User: The target is a CHRD domain-containing protein from Acetobacteraceae.

Target sequence: MRYRSITALALGLAVSLPASAEVLHVQGQFKVEHGATNTVGGGIGGKLDTVKDTLTYHLHYRGLTGPINAIHLHGPADDGQDAGVLVPVPGPYTTKMHGVLHLTADQVKDIQDGKTYFNLHTAAHADGEARAQLMAK

Starting minibinder: VWIDDDDVDADDPDMIRLMELYAEYERNGGLSPEKEAEMRRLFDKQYPGPNPDVPPDPDFLRDLYEAFLRRRQ

Predicted starting complex, target first:
Amino acid sequence: MRYRSITALALGLAVSLPASAEVLHVQGQFKVEHGATNTVGGGIGGKLDTVKDTLTYHLHYRGLTGPINAIHLHGPADDGQDAGVLVPVPGPYTTKMHGVLHLTADQVKDIQDGKTYFNLHTAAHADGEARAQLMAK
Amino acid sequence: VWIDDDDVDADDPDMIRLMELYAEYERNGGLSPEKEAEMRRLFDKQYPGPNPDVPPDPDFLRDLYEAFLRRRQ
């Protein structure tokens, strides 16, 4: 057997897979929902780490009708469809925020599939005033 | 781009200083430890959150800097 069987071992190292597959960048822009007519601006950018099962996010928003009551990650749903809460975003809520969410494997897959959104809830819109569908790039 | 021009207060002295430090970091491939600490304090002031020990994503900082430059044009 030739020593070049190491080539078969190198094939098993998965060096060609791990780094780019382990991190996924996602982003979205906030748009009004549930009958809201105000102009909302802002968005969210995030880094999904599929090894650590985390989403590191940075978000900002403006133009809501009042203070935030809650921010949630929701899914699974396509854009334009409502879904339940997957992960609450801890407060306090400021118009510019950064943080990390710890996810289940199913929630990681939902983000990878583009089936999740961040939702901004206010007193006037308890079911959500604005949402940003997270899409991989 | 998910950060638009209205999301950046380009006249805020803390934002100006943060972006100067980011630009220096990019030019030189790093900062002194004192400037790194200053940059982190300014970032945490601009983007508070429940996880203050989480460092900023470099890709976010680049996107923020690009928005800052657009706002100042």

Reply: All structures and binding outcomes here come from computation, and none has been measured.

User: What does p.Gln46Glu + p.Tyr47His + p.Pro50Asp do to the binder?

Reply: It is predicted to be harmful, so the starting sequence remains the working design. Originally, Tyr47 lies against target Lys96 and Met97 and hydrogen-bonds to His98 through backbone, while Pro50 touches target Pro90 and Gln46 grazes target Lys96. The variant has no reliable placement. Losing the tyrosine's broad ring may matter, but the three mutations cannot be separated.

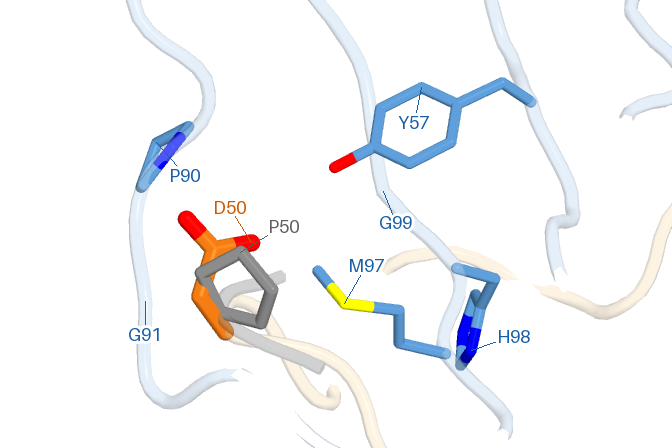
p.Pro50Asp near target Pro90 and His98, with the old side chain gray, the new one orange and target residues blue. Each close-up shows one of several predicted models, with close polar atoms joined by dashes; the description keeps to bonds found in a majority of the models.

User: And p.Asn51Gly + p.Asp53Glu?

Reply: This pair is predicted to be harmless, with no real gain, and is not kept. Gly51 gives up the asparagine's contacts with target Gly99 and Val100, including a hydrogen bond, while Glu53 just reaches target His98. Either those contacts are dispensable or new ones elsewhere compensate.

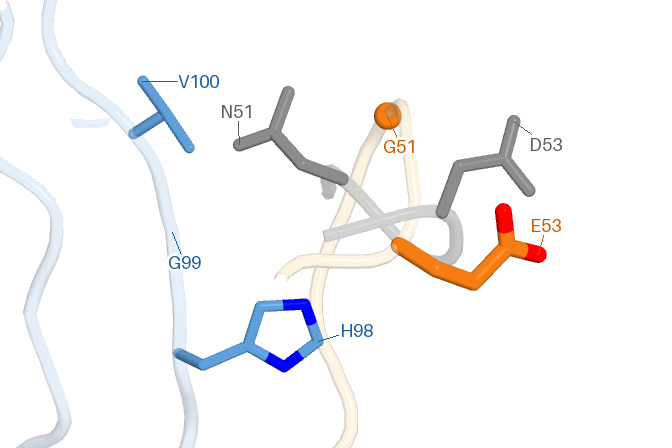
p.Asn51Gly + p.Asp53Glu beside target His98, Gly99 and Val100.

User: How does p.Ile3His + p.Tyr47Glu + p.Asn51Leu fare?

Reply: The prediction is harmful, and no dependable complex emerges. Ile3 had rested on target His60, Tyr47 on target Lys96 and Met97, and Asn51 on target Val100. Since Asn51 could be replaced before, the polar substitutions at 3 and 47 are likelier causes.

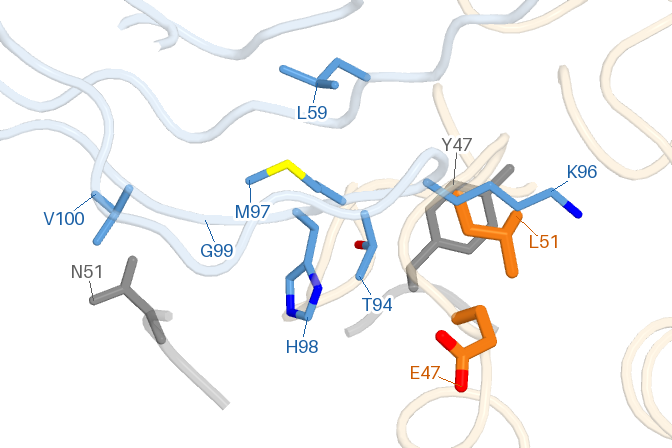
p.Asn51Leu and p.Tyr47Glu, overlaid on the earlier pose near target Lys96, His98 and Val100.

User: What about p.Trp2Ile + p.Ile3Phe?

Reply: It is predicted to be very helpful and becomes the working design. Trp2 spread across target Gln27, Gly43 to Gly45, His58 and His60. The smaller Ile2 keeps Gln27, Gly43 and Ile44 and adds a backbone hydrogen bond to His60, whose ring now has Phe3 against it. The binder shifts, bringing Tyr47 to target His58 and giving Pro48 and Gly49 new backbone hydrogen bonds to target His98. Less bulk at 2 and an aromatic ring at 3 may together let it seat better.

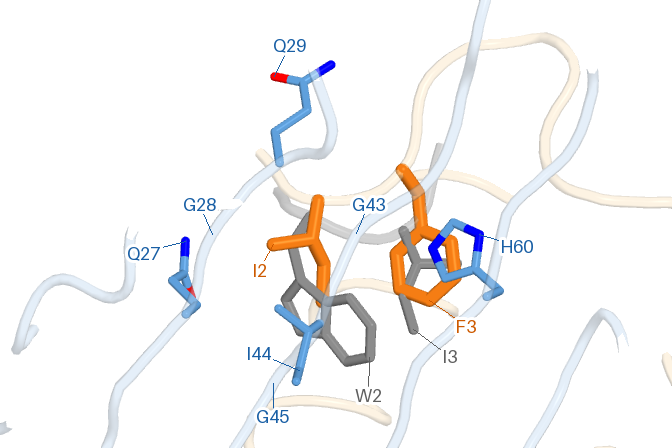
p.Trp2Ile + p.Ile3Phe with target Gln27, Gly43, Ile44 and His60.

User: What happens with p.Tyr25Phe + p.Phe43Tyr + p.Pro52Tyr?

Reply: This variant is predicted to be very harmful. Binder positions 25 and 52 make no lasting target contact before or after. Tyr43 keeps the phenylalanine's contact with target His58 and adds a hydrogen bond, but the binder moves, losing the backbone bonds from Ile2 to target His60 and Gly49 to target His98. One new hydrogen bond need not improve an interface.

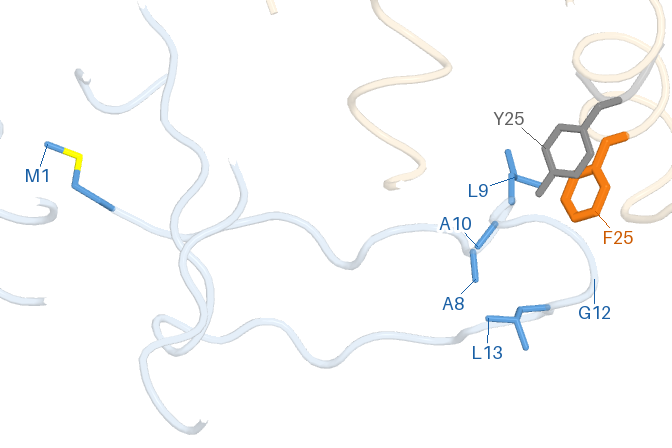
p.Tyr25Phe, with target residues including Leu9, Ala10 and Leu13.

User: And p.Phe3Thr + p.Glu26Val?

Reply: A very harmful result is predicted, with no trustworthy pose. Threonine offers target His60 much less surface than Phe3 did. Glu26 had no stable target contact, though valine there could weaken the binder's first helix.

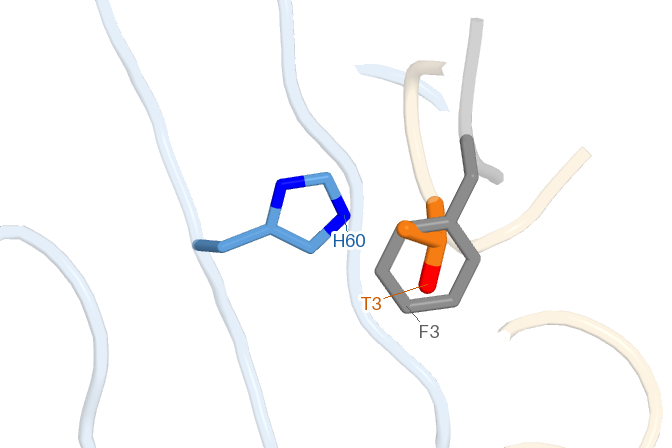
p.Phe3Thr, overlaid on the earlier pose at target His60.

User: What does p.Asp7Tyr + p.Asp57Gln do?

Reply: It is predicted to be very harmful, leaving the binder's position uncertain. Asp7 touched target His60 and formed a salt bridge with Arg62, and Asp57 formed one with target Lys47. Neither neutral replacement can make a salt bridge, although which change matters more is unresolved.

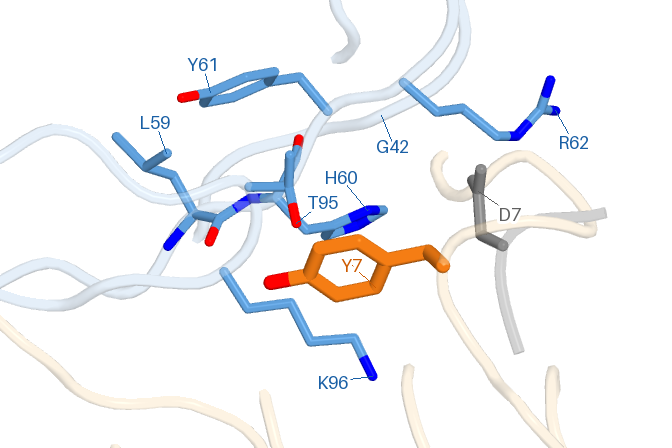
p.Asp7Tyr, overlaid on the earlier pose near target His60 and Arg62.

User: How about p.Asp4Gln + p.Val54Lys?

Reply: The pair comes out as very harmful in the prediction, without a credible complex. Asp4 was another charge partner for target Arg62, and Val54 nestled against target Thr56 and His98. Removing the acid or putting a long, charged chain in valine's place could each contribute.

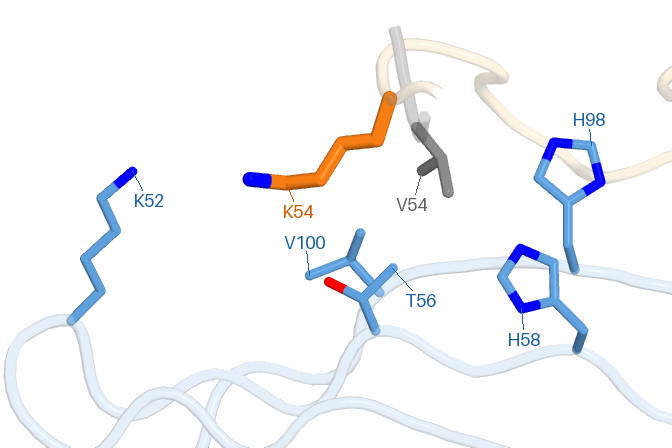
p.Val54Lys near target Thr56, His98 and Val100.

User: And p.Asp6Glu + p.Asp44His?

Reply: This is predicted to be helpful and is carried into the working design. Asp6 only skimmed target Arg62, whereas glutamate, one carbon longer, forms a salt bridge with it. His44 meets target His98, where Asp44 had no lasting contact. Either addition, or both, could explain the gain.

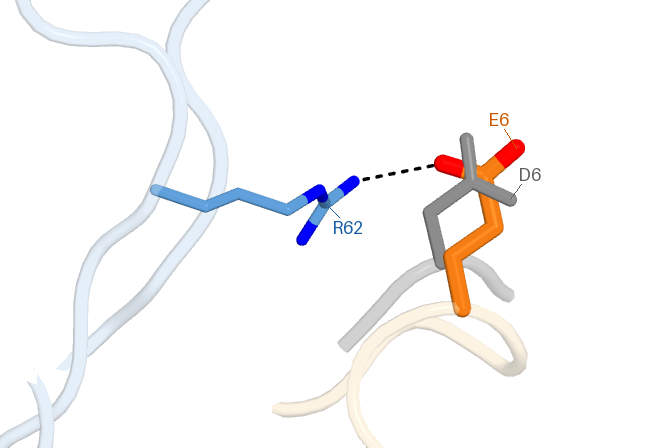
p.Asp6Glu beside target Arg62.

User: What does p.Val54Phe do alone?

Reply: It is predicted to be very harmful. Phe54 loses valine's contacts with target Thr56 and His98, the binder shifts, and Asn51 no longer rests on target Val100. The spot seems to suit a compact side chain, which would also fit the lysine result.

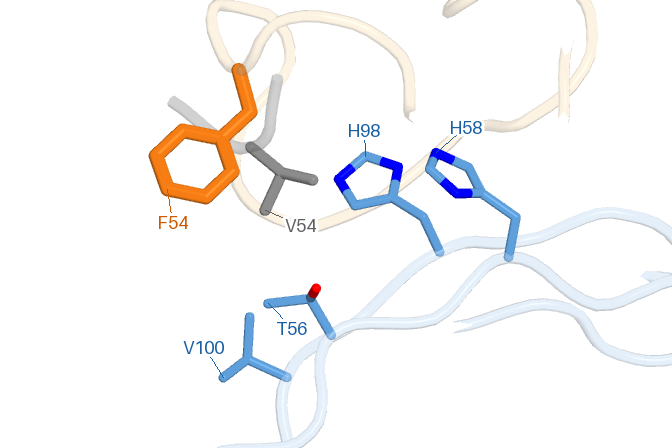
p.Val54Phe near target Thr56 and His98.

User: What about p.Phe3Tyr + p.Tyr47Glu?

Reply: The expected effect is very harmful, and no reliable pose remains. Tyr3 preserves the ring that met target His60, adding only a hydroxyl. Glu47 is the more drastic change, removing the ring that contacted target His58 and Lys96, so it is the likelier cause.

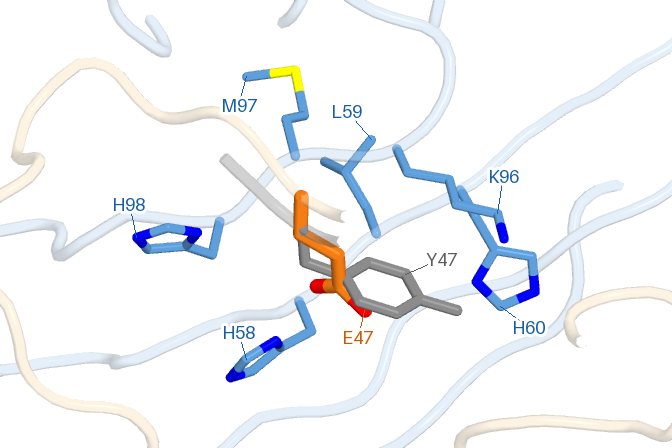
p.Tyr47Glu among target His58, Lys96 and His98.

User: And p.Phe3Lys + p.Phe43Glu?

Reply: These mutations are predicted to be very harmful, with no convincing placement. Phe3 and Phe43 lay against target His60 and His58, respectively. Flexible, charged chains probably cover those histidines less well than flat rings do.

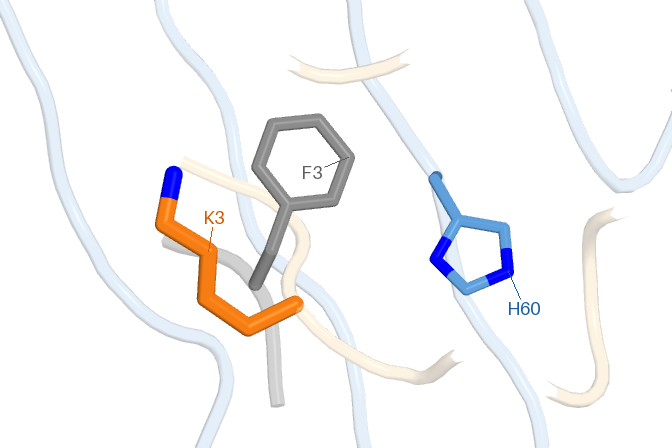
p.Phe3Lys at target His60.

User: How does p.Pro55His fare?

Reply: By itself, it is predicted to be very harmful. Pro55 hardly reached target His58, and His55 gains a backbone hydrogen bond to target Lys47. However, Asp57 loses its salt bridge to that lysine, and Asn51 and Asp59 lose contact with target Val100 and His25, respectively. Proline's rigidity may hold this loop in shape.

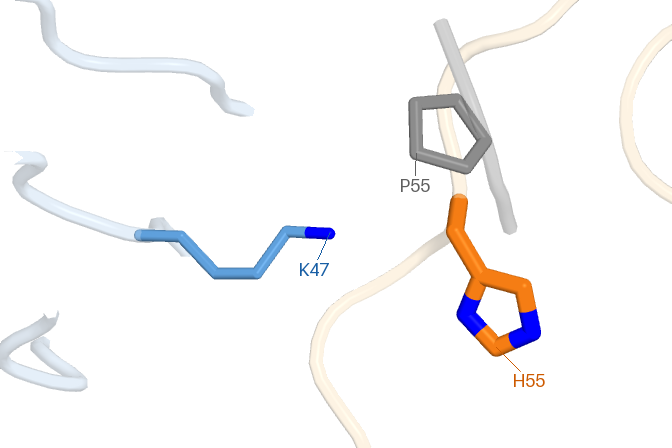
p.Pro55His beside target Lys47.

User: What about p.Gln46Asp?

Reply: It is predicted to be helpful and joins the working design. Gln46 hydrogen-bonded to target Lys96, and Asp46 now forms a salt bridge with it. Neighboring Tyr47 also gains contacts with target Leu59 and His60. As the only mutation, it earns the credit, probably through charge pairing. Glutamate here came with two other changes, so that earlier variant is no fair comparison.

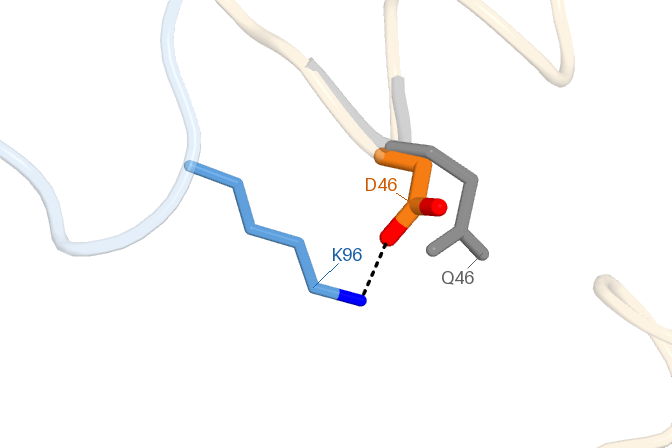
p.Gln46Asp beside target Lys96.

User: And p.Phe3His + p.Pro48Tyr?

Reply: A very harmful effect is predicted, and the complex cannot be modelled with confidence. Phe3 covered target His60, and Pro48 bonded backbone to backbone with target His98. Histidine is smaller and more polar than phenylalanine, and replacing proline may loosen the loop that presents that bond.

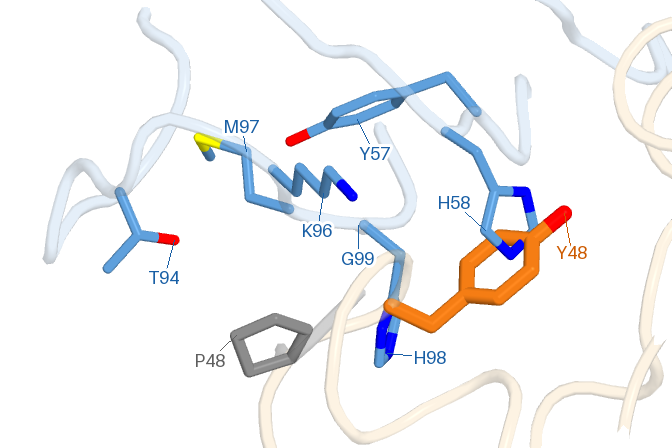
p.Pro48Tyr, overlaid on the earlier pose near target Met97 and His98.

User: What happens with p.Phe43Leu + p.Pro55Lys?

Reply: It is predicted to be harmful. Leu43 still contacts target His58, while position 55 trades a faint touch on His58 for one on target Lys47. Binder His44 and Asp57 even gain hydrogen bonds, so the contacts do not explain the decline. Losing the aromatic ring or proline's stiffness might.

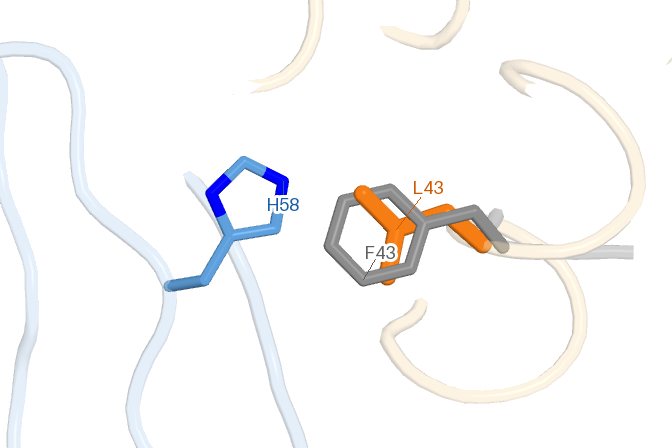
p.Phe43Leu against target His58.

User: How about p.Val8Ile + p.Asp57Asn + p.Pro58Ile?

Reply: This combination is predicted to be helpful and becomes the working design. Positions 8 and 58 have no lasting target contact either way. Asn57 stays against target Lys47 without the salt bridge, and Val54 loses touch with target His98. These changes do not account for the gain, but they suggest that a charge at 57 is dispensable.

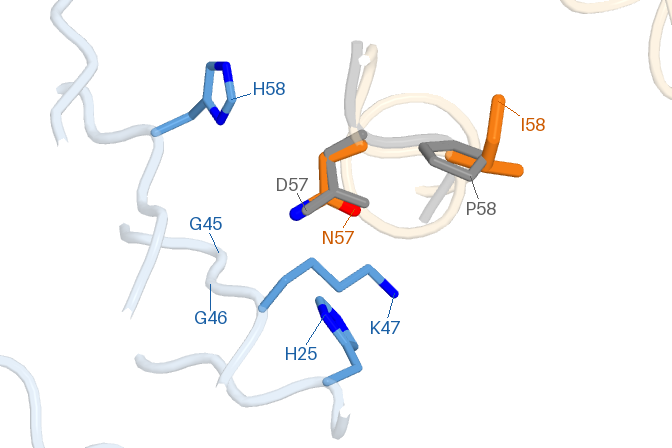
p.Asp57Asn + p.Pro58Ile near target His25, Lys47 and His58.

User: And p.Gly49Trp + p.Phe60Ala?

Reply: The pair is predicted to be very harmful, with no dependable pose. Gly49 made a backbone hydrogen bond to target His98, which bulky tryptophan may obstruct. Binder Phe60 covered target Gly45 and His58, a surface alanine is probably too small to fill.

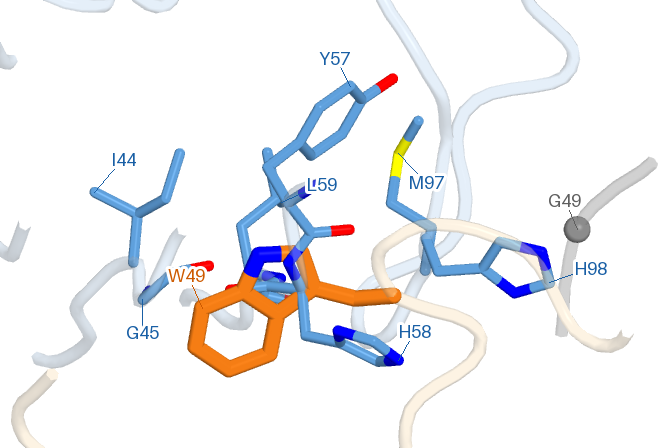
p.Gly49Trp, overlaid on the earlier pose near target His58, Met97 and His98.

User: What does p.Tyr47Asp + p.Pro50Leu do?

Reply: The predicted outcome is harmful. Tyr47 spanned target His58, Leu59, His60, Lys96 and Met97, whereas Asp47 contacts and hydrogen-bonds to target Thr95. Leu50 reaches target Thr94 and Lys96, where proline grazed His98. The binder shifts, separating Phe43 from target His58 and breaking Pro48's backbone pairing with target His98. The new contacts apparently cannot replace that network.

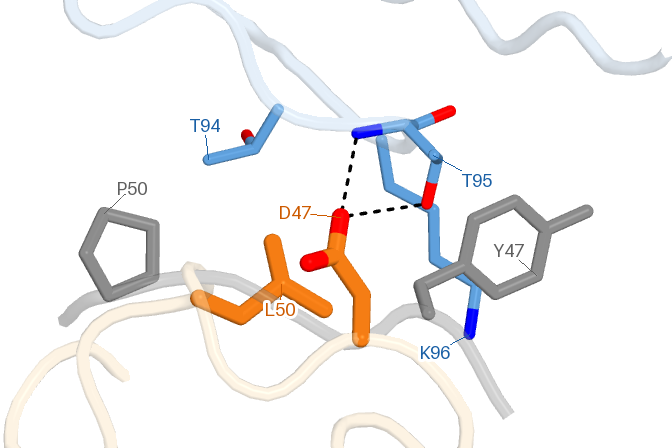
p.Tyr47Asp + p.Pro50Leu near target Thr94, Thr95 and Lys96, with the old binder overlaid on the new pose.

User: Which design is best overall?

Reply: The working design carrying p.Trp2Ile + p.Ile3Phe + p.Asp6Glu + p.Val8Ile + p.Asp44His + p.Gln46Asp + p.Asp57Asn + p.Pro58Ile. It is predicted to bind far better than the start, with a confidently modelled interface.

Final sequence: VIFDDEDIDADDPDMIRLMELYAEYERNGGLSPEKEAEMRRLFHKDYPGPNPDVPPNIDFLRDLYEAFLRRRQ

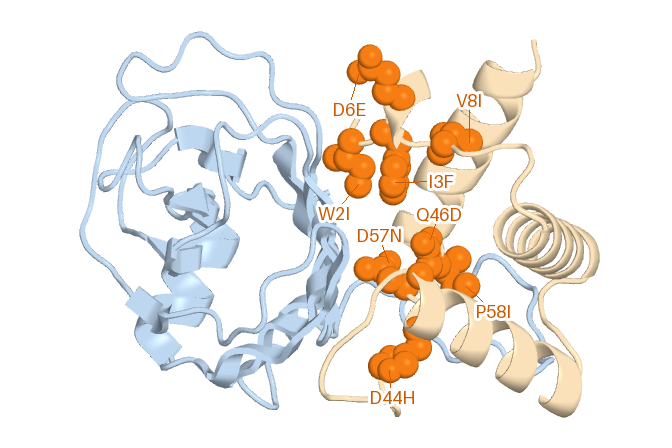
The final complex, with the target pale blue, the binder pale orange and side chains that differ from the start as orange spheres.

User: What does this target want from a binder?

Reply: The predictions favor aromatic rings over the strands bearing target His58 and His60, supplied by binder Phe3, Phe43, Tyr47 and Phe60, with the smaller Ile2 against target Gly43. They favor acids facing the target's positive charges: Asp4, Glu6 and Asp7 at Arg62, Asp46 at Lys96, and Asp59 at Lys47, where binder position 57 can be neutral. Binder Tyr47, Pro48, Gly49 and Asn51 hold target His98 through backbone hydrogen bonds, with compact Val54 and rigid Pro55 further along the loop.

The predictions argue against swapping those rings for small or charged side chains, adding bulk at binder positions 48, 49 or 54, and replacing Pro55. Only the effects at 46, 54 and 55 were isolated by single mutations, so the other preferences are inferred from contacts and combined changes.